Interviewer: The target is the chromosomal replication initiator DnaA C-terminal domain-containing protein from Sphingobium.

Target sequence: MTIFTLDRAAQATGIPIADLRGPSRTRHVCWTRFAIMEAMRARGMSTPAIGRLFHRDHTTIVSGLRQAEKLRGNPAFENIRSAIG

Starting nanobody sequence: QVQLQESGGGLVQAGGSLRLSCAASGNTSSIFLNGWYRQAPGKERELVASILRGGGTNYADSVKGRFTISRDNAKNTVYLQMNSLKPEDTAVYYCAADTLGGSYPGGDGDLAFQYWGQGTQVTVSS

In silico complex, binder last:
């Protein structure tokens, strides 16, 4: 297993880093952010550390983790999670 | 405030199995992430397995297919089932827990877990 980075996650999901960090509110981009945040958190990264990678405040990461938790089991969300690995 | 207590460590022959338990007490409803770390003599502490409150799991490559993390919410207990044990698995195993927000502010974030158990020794003899 190589180090999990935002660049690797962007490649795996097909969403450019600029869009992950940017203001897009489309469902697919938002759900991809949530899934990547969850994957980083499960690997032991803190919310401030994840926030630095996304150029977002840690409270935004907390909010994204709550959204990921709500979306667990949704087939579209699970497909994104699977792509991240 | 969360307190964690590991149990189930011990001496086992290679190829054998052990099940570690991590009982949580205190404000357990705040726990979002549970993990098992291990540290062998002379080596850095490494994340072995983790489980999110929602059920997602993650494993180190060295233990995939042999170890399984699970949680019993009614008992506030997290388990690490360790099968096909190898001498290389010999280490002190620590359970860890963290809240949704990750109360490890200001640092590099290498260790995101706020709460840690005291550790339980696992020794795998050849």
């Amino acid at each position: 297993m190589t180090i999990f980075t935002l660049d690797r996650a962007a490649q795996a999901t097909g969403i450019p880093i600029a869009d992950l960090r940017g203001p897009s509110r489309t469902r697919h981009v938002c759900w991809t952010r949530f899934a990547i945040m969850e994957a980083m958190r499960a690997r032991g990264m803190s919310t401030p550390a994840i926030g630095r990678l996304f150029h977002r405040d840690h409270t935004t990461i907390v909010s994204g983790l709550r959204q990921a938790e709500k979306l667990r089991g949704n087939p579209a969300f699970e497909n994104i999670r699977s792509a991240i690995g | 405030q969360v307190q964690l207590q590991e149990s189930g460590g011990g001496l086992v022959q290679a190829g054998g199995s052990l099940r570690l338990s991590c009982a949580a007490s205190g404000n357990t409803s705040s726990i979002f992430l549970n993990g098992w770390y291990r540290q062998a003599p002379g080596k850095e502490r490494e994340l072995v397995a983790s489980i999110l409150r929602g059920g997602g799991t993650n494993y180190a490559d060295s233990v995939k297919g042999r170890f399984t993390i699970s949680r019993d919410n009614a008992k506030n207990t997290v388990y690490l089932q360790m099968n096909s044990l190898k001498p290389e698995d010999t280490a002190v195993y620590y359970c860890a827990a963290d809240t949704l927000g990750g109360s490890y502010p200001g640092g590099d974030g290498d260790l995101a877990f706020q709460y840690w158990g005291q550790g339980t020794q696992v020794t795998v003899s050849s």

Designer: All structures and binding effects here are model predictions, so experiments might show something different.

Interviewer: The first candidate is R53K, numbering sequentially along each chain. The binder's Arg53, in CDR2, forms a salt bridge with target Glu69. What happens with lysine?

Designer: Predicted affinity decreases sharply, and the binder has no reliable placement on the target. Lysine keeps the positive charge, so the bridge probably depends on arginine's reach or its broad, hydrogen-bonding guanidinium group. The starting design remains the incumbent.

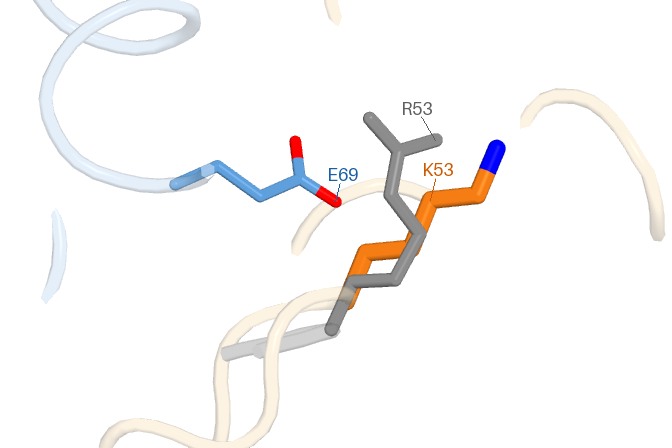
R53K beside target Glu69, with the old side chain in gray, the new one in orange and target residues in blue. These views use one predicted model apiece and draw its polar contacts as dashes; the discussion ignores those that don't recur across predictions.

Interviewer: What about F113H? The binder's Phe113, in CDR3, only grazes target Gly44.

Designer: There is a large decrease in predicted affinity, and the docking becomes uncertain. So faint a contact doesn't explain that. Phenylalanine may support the binder's own loop through hydrophobic packing that the more polar histidine cannot supply.

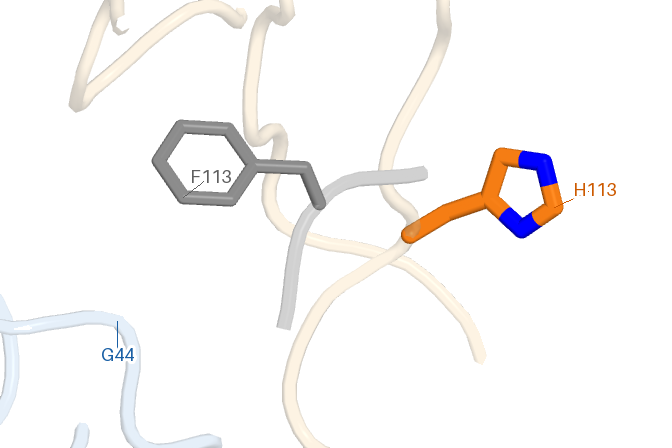
F113H near target Gly44, with the variant laid onto the earlier design's pose.

Interviewer: T99L changes a CDR3 threonine whose backbone hydrogen-bonds to target Arg41. How does it fare?

Designer: Predicted affinity increases, and this candidate becomes the incumbent. Leu99 makes no lasting contact with the target, not even that hydrogen bond, so the contacts don't account for the gain. Leucine might favor a more suitable loop shape.

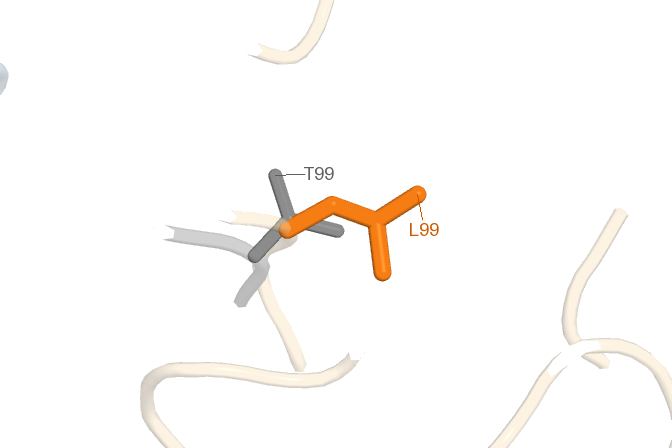
T99L, with no target residue close enough to be drawn.

Interviewer: With Leu99 in place, take N34T. The binder's Asn34, in CDR1, has no consistent contact with the target.

Designer: Predicted affinity decreases greatly, and no convincing binding arrangement emerges. No direct contact explains the loss. Asparagine may have a structural role within the nanobody that the branched threonine cannot fill.

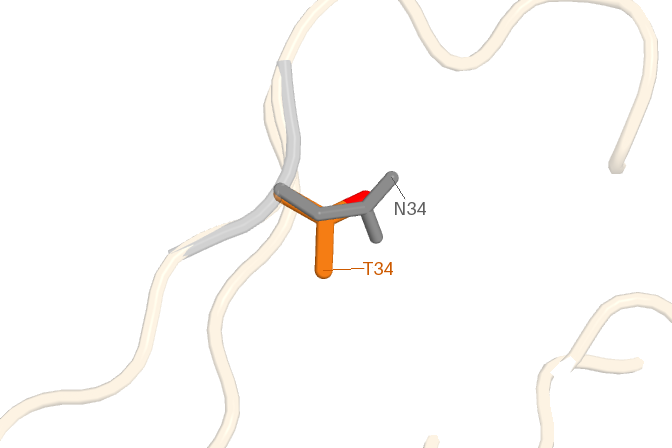
N34T laid onto the earlier design's pose, with no target residue near enough to show.

Interviewer: And N34M, putting methionine at that same noncontacting position?

Designer: This decreases predicted affinity too, though less severely. Met34 also lacks a stable target contact. Since both a small polar residue and a flexible hydrophobic one fall short, asparagine's particular shape and hydrogen bonding may matter internally. Asn34 stays.

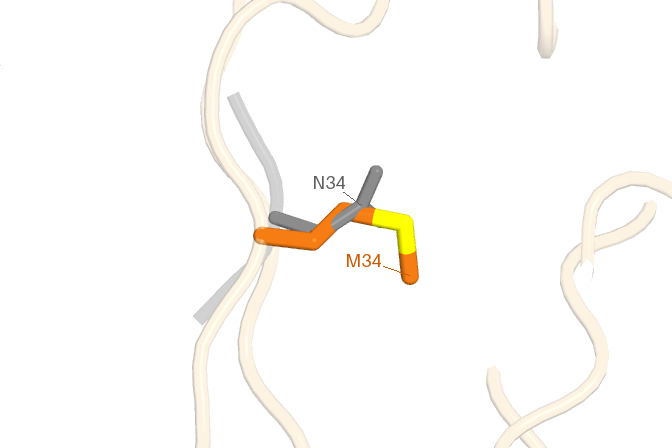
N34M, with no target residue within drawing distance.

Interviewer: In CDR2, the binder's Leu52 rests against target Glu38 and Ala42. What does L52R do?

Designer: It brings a steep decrease in predicted affinity, with no dependable pose. Arginine could in principle pair with Glu38, but this spot seems to suit a compact hydrophobic group lying against Ala42 and the carbon portion of the glutamate.

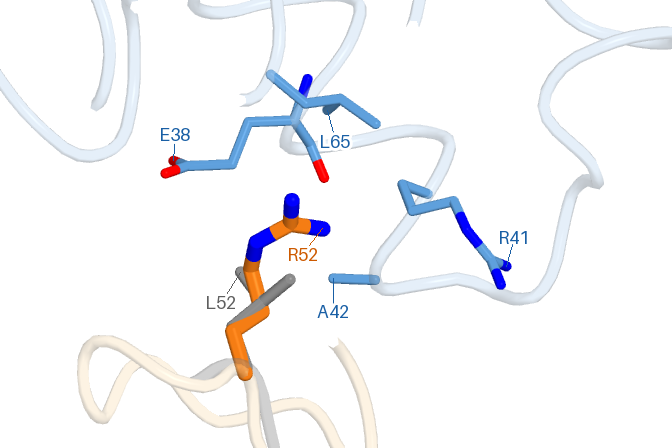
L52R laid onto the earlier design's pose, among target Glu38, Arg41, Ala42 and Leu65.

Interviewer: Next is A112Q in CDR3. In the incumbent, Ala112 lies against target Gly44 and Ser46, and its backbone hydrogen-bonds to target Arg41.

Designer: Predicted affinity decreases. Gln112 merely brushes Gly44, and the hydrogen bond and Ser46 contact are gone. The longer side chain probably keeps this part of the loop from settling close to the target.

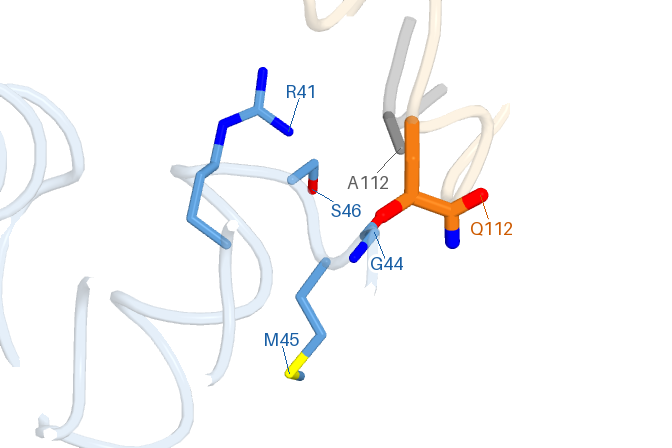
A112Q with target Arg41, Gly44, Met45 and Ser46.

Interviewer: N58G removes a CDR2 side chain that sits against target Ala42 and Arg43. What follows?

Designer: A large decrease in predicted affinity, and the binder's position becomes unclear. Glycine has no side chain to cover that stretch of target helix, and its flexibility may also loosen the binder's backbone.

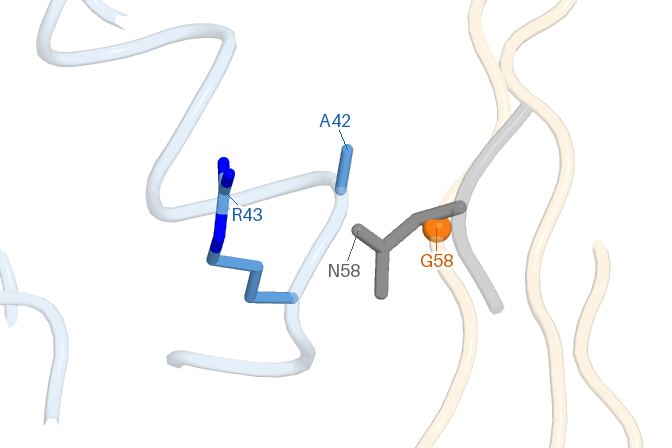
N58G beside target Ala42 and Arg43.

Interviewer: The binder's Leu100, in CDR3, nestles against Val62, Leu65 and Arg66 on a target helix. How does L100W do?

Designer: Predicted affinity decreases markedly, and the complex cannot be modelled with confidence. The patch offers hydrophobic surface, including the carbon stem of Arg66, but it seems to fit leucine's shape. Tryptophan's rigid double ring is probably too bulky.

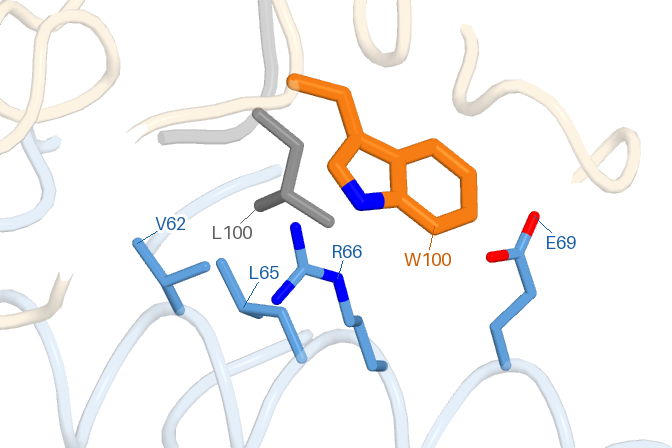
L100W laid onto the earlier design's pose, with target Val62, Leu65, Arg66 and Glu69.

Interviewer: A112P returns to the binder alanine that meets target Arg41, Gly44 and Ser46. What does proline do there?

Designer: It strongly decreases predicted affinity, leaving no trustworthy pose. Proline restricts the backbone and lacks an amide hydrogen, so it may disrupt the local geometry that lets this residue approach Arg41.

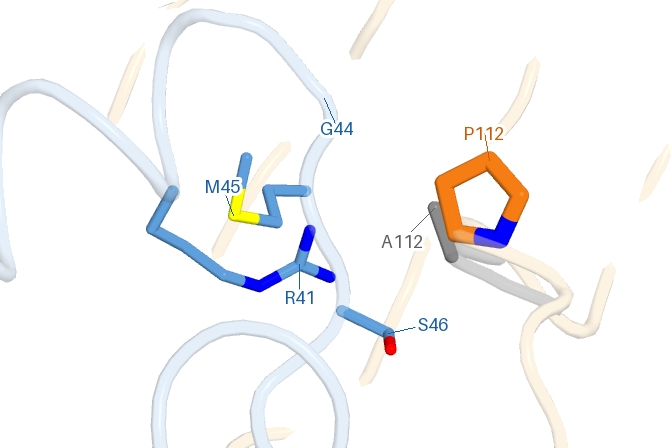
A112P near target Arg41, Gly44, Met45 and Ser46.

Interviewer: And A112R, bringing a long, charged side chain to those same contacts?

Designer: Again predicted affinity decreases sharply, and the placement is unresolved. Crowding is a likely cause, as with glutamine, and positive charge near target Arg41 could add to the cost. The incumbent still carries only T99L.

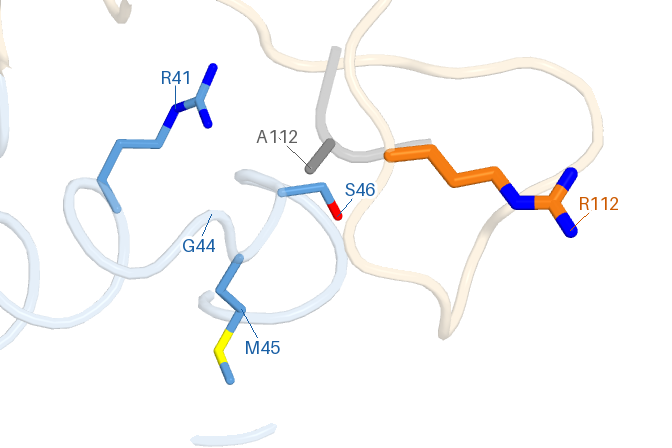
A112R alongside target Arg41, Gly44, Met45 and Ser46.

Interviewer: Ser50, in the binder's CDR2, hydrogen-bonds to the backbone of target Ala42. What comes of S50V?

Designer: Predicted affinity decreases. Val50 leans on Ala42 but has no hydroxyl for the bond. Elsewhere, binder Phe32 gains contact with target Glu69, and binder Asp61 gains a hydrogen bond to target Thr2. Those additions apparently don't make up for a well-placed polar interaction.

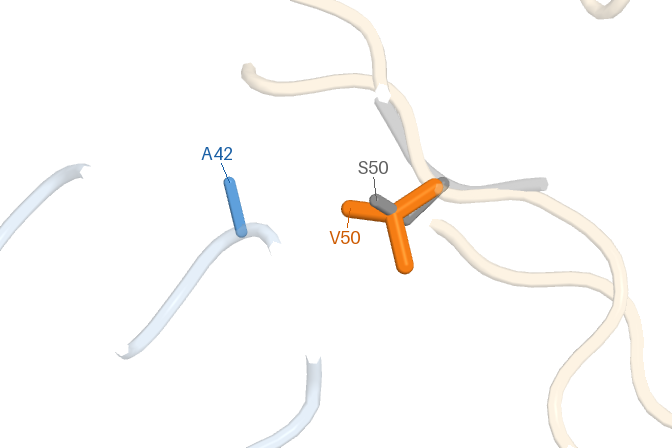
S50V next to target Ala42.

Interviewer: L111A shortens a CDR3 leucine that only skims target Ser46. What is the result?

Designer: An increase in predicted affinity, making T99L/L111A the incumbent. Ala111 touches Ser46 just as lightly, so the contacts offer no explanation. Perhaps shedding a bulky side chain that does little at the interface lets the loop settle more easily.

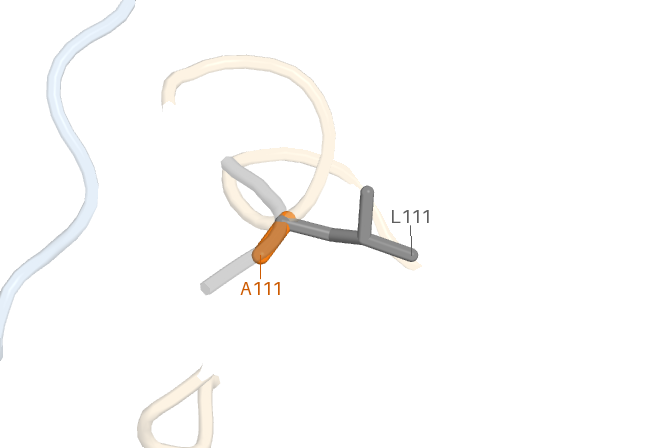
L111A, with no target residue close enough to appear.

Interviewer: On that background, F113S puts serine in place of the binder phenylalanine that brushes target Gly44.

Designer: Predicted affinity decreases greatly. Ser113 has no persistent target contact, and the binder shifts. Its Ser50 loses the hydrogen bond to target Ala42, its Asn58 leaves target Arg43, and its Leu100 leaves target Val62. Together with the histidine result, this suggests that Phe113 helps hold the wider binding surface in shape.

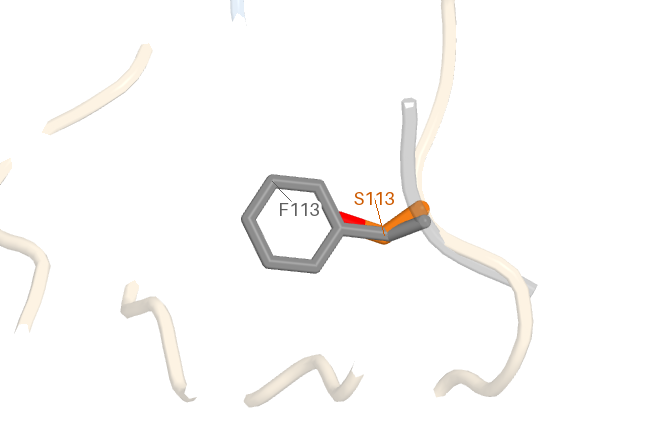
F113S, with the old binder laid onto the new pose and no target residue near enough to draw.

Interviewer: What about R53G, removing the binder side chain that pairs with target Glu69?

Designer: The decrease in predicted affinity is large, and no reliable pose remains. Glycine cannot form the salt bridge. Given the lysine result, both the charge and the geometry of arginine seem to matter.

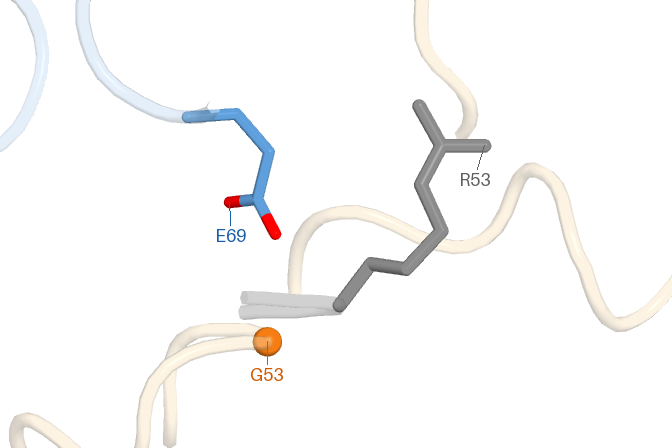
R53G beside target Glu69.

Interviewer: Consider A112H. The incumbent's Ala112 now rests on target Ser46 and keeps its backbone hydrogen bond to target Arg41.

Designer: Predicted affinity decreases steeply. His112 has only a glancing contact with target Gly44. Contacts do appear elsewhere: binder Phe32 meets target Arg41, while the backbones of binder Gly54 and Leu99 hydrogen-bond to target Arg72 and Arg41, respectively. They evidently don't compensate. Every replacement here is consistent with a need for a small residue that lets the backbone approach closely.

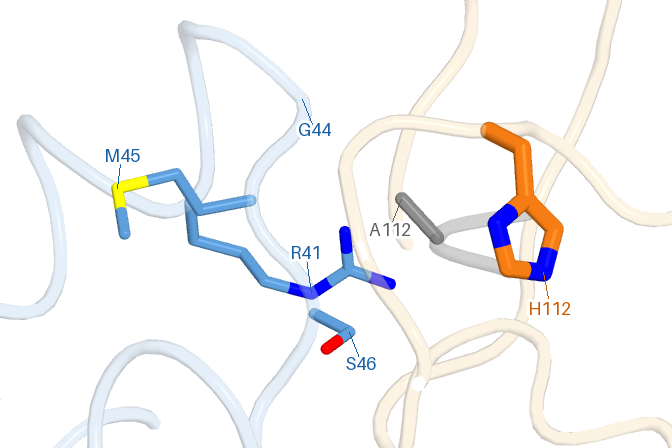
A112H with target Arg41, Gly44, Met45 and Ser46.

Interviewer: In CDR1, the binder's Leu33 lies against target Arg41. How does L33I compare?

Designer: Predicted affinity increases, and the change joins the incumbent. Ile33 still lies against Arg41, and the backbone of binder Gly54 gains a hydrogen bond to target Arg72. Moving the branch closer to the backbone may adjust how the binder sits while preserving hydrophobic contact. The Gly54 bond also appears with A112H, so by itself it doesn't ensure a gain.

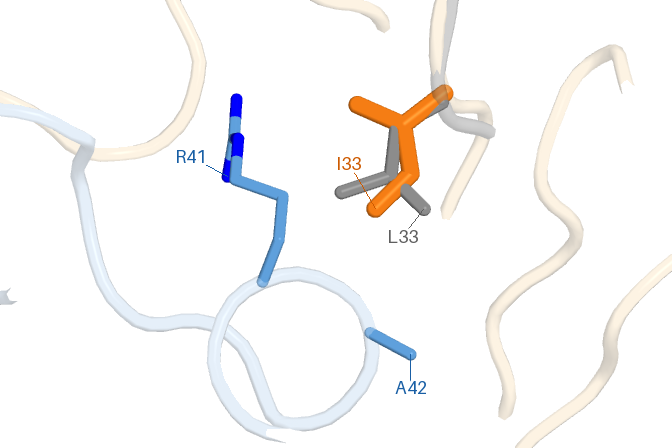
L33I near target Arg41 and Ala42.

Interviewer: L100P changes the binder leucine that covers target Val62, Leu65 and Arg66. What happens?

Designer: Proline causes a large decrease in predicted affinity. Pro100 only grazes Val62 and Arg66 and loses Leu65. It probably lacks the reach, and may distort the loop too. With tryptophan also disfavored, this patch appears to prefer a medium-sized aliphatic side chain.

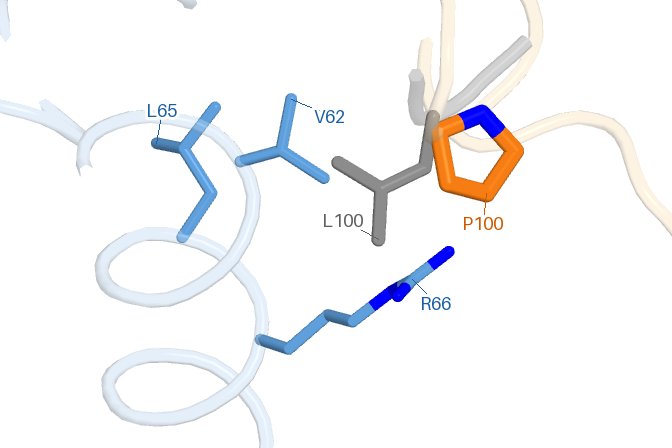
L100P facing target Val62, Leu65 and Arg66.

Interviewer: And Y104R? The binder's Tyr104, in CDR3, makes no sustained contact with the target.

Designer: Predicted affinity is essentially unchanged, so the incumbent keeps tyrosine. Arg104 comes near target Arg41, putting like charges together without an evident net cost. The position may be exposed or mobile enough to tolerate that.

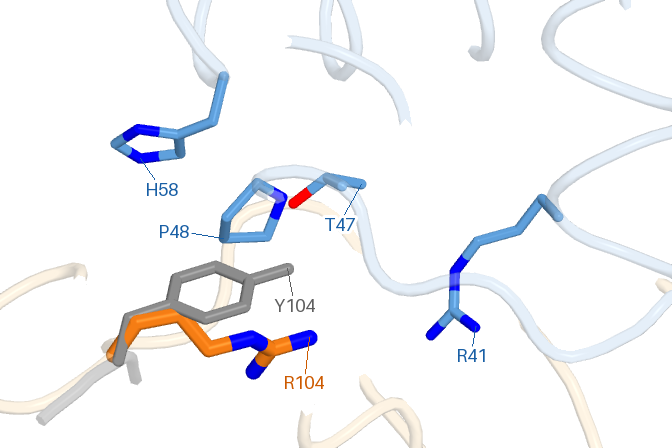
Y104R with target Arg41, Thr47, Pro48 and His58.

Interviewer: Which design comes out best overall?

Designer: The one carrying L33I/T99L/L111A. Its predicted affinity increases greatly over the starting design, and its interface is modelled with confidence.

Final sequence: QVQLQESGGGLVQAGGSLRLSCAASGNTSSIFINGWYRQAPGKERELVASILRGGGTNYADSVKGRFTISRDNAKNTVYLQMNSLKPEDTAVYYCAADLLGGSYPGGDGDAAFQYWGQGTQVTVSS

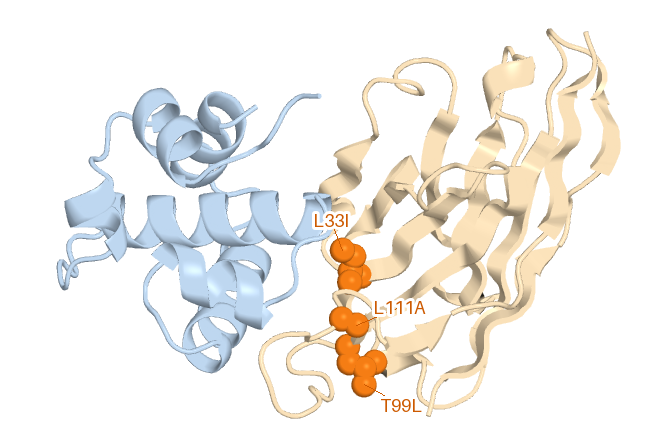
The whole final complex, with the target in pale blue, the binder in pale orange and the L33I/T99L/L111A side chains as orange spheres.

Interviewer: So what does this target want from a binder?

Designer: The predictions favor a close fit against two helical stretches. On the first, target Arg41 is met by a salt bridge from binder Asp98, hydrophobic contact from binder Ile33 and a backbone hydrogen bond from the binder's small Ala112. Nearby, the binder's Ser50 offers a hydroxyl to the backbone of target Ala42, its Leu52 covers target Glu38 and Ala42, and its Asn58 rests on target Ala42 and Arg43. Framework Leu47 also meets that arginine.

On the second stretch, they favor leucine at binder position 100 against target Val62, Leu65 and Arg66, and arginine at binder position 53 opposite target Glu69. Binder Phe32 adds contact with target Leu65, and the backbone of binder Gly54 reaches target Arg72 just beyond. The binder's Phe32, Leu47, Gly54 and Asp98 are never varied, so their roles rest on modelled contacts alone.

Among binder residues with little direct contact, the predictions favor keeping Asn34 and Phe113, with leucine at 99 and alanine at 111. They disfavor bulk at 112, proline at 100 or 112, tryptophan at 100, arginine at 52, glycine at 58, valine at 50, and either lysine or glycine at 53. The predicted gains come from modest changes beside the main contacts, with those contacts largely preserved.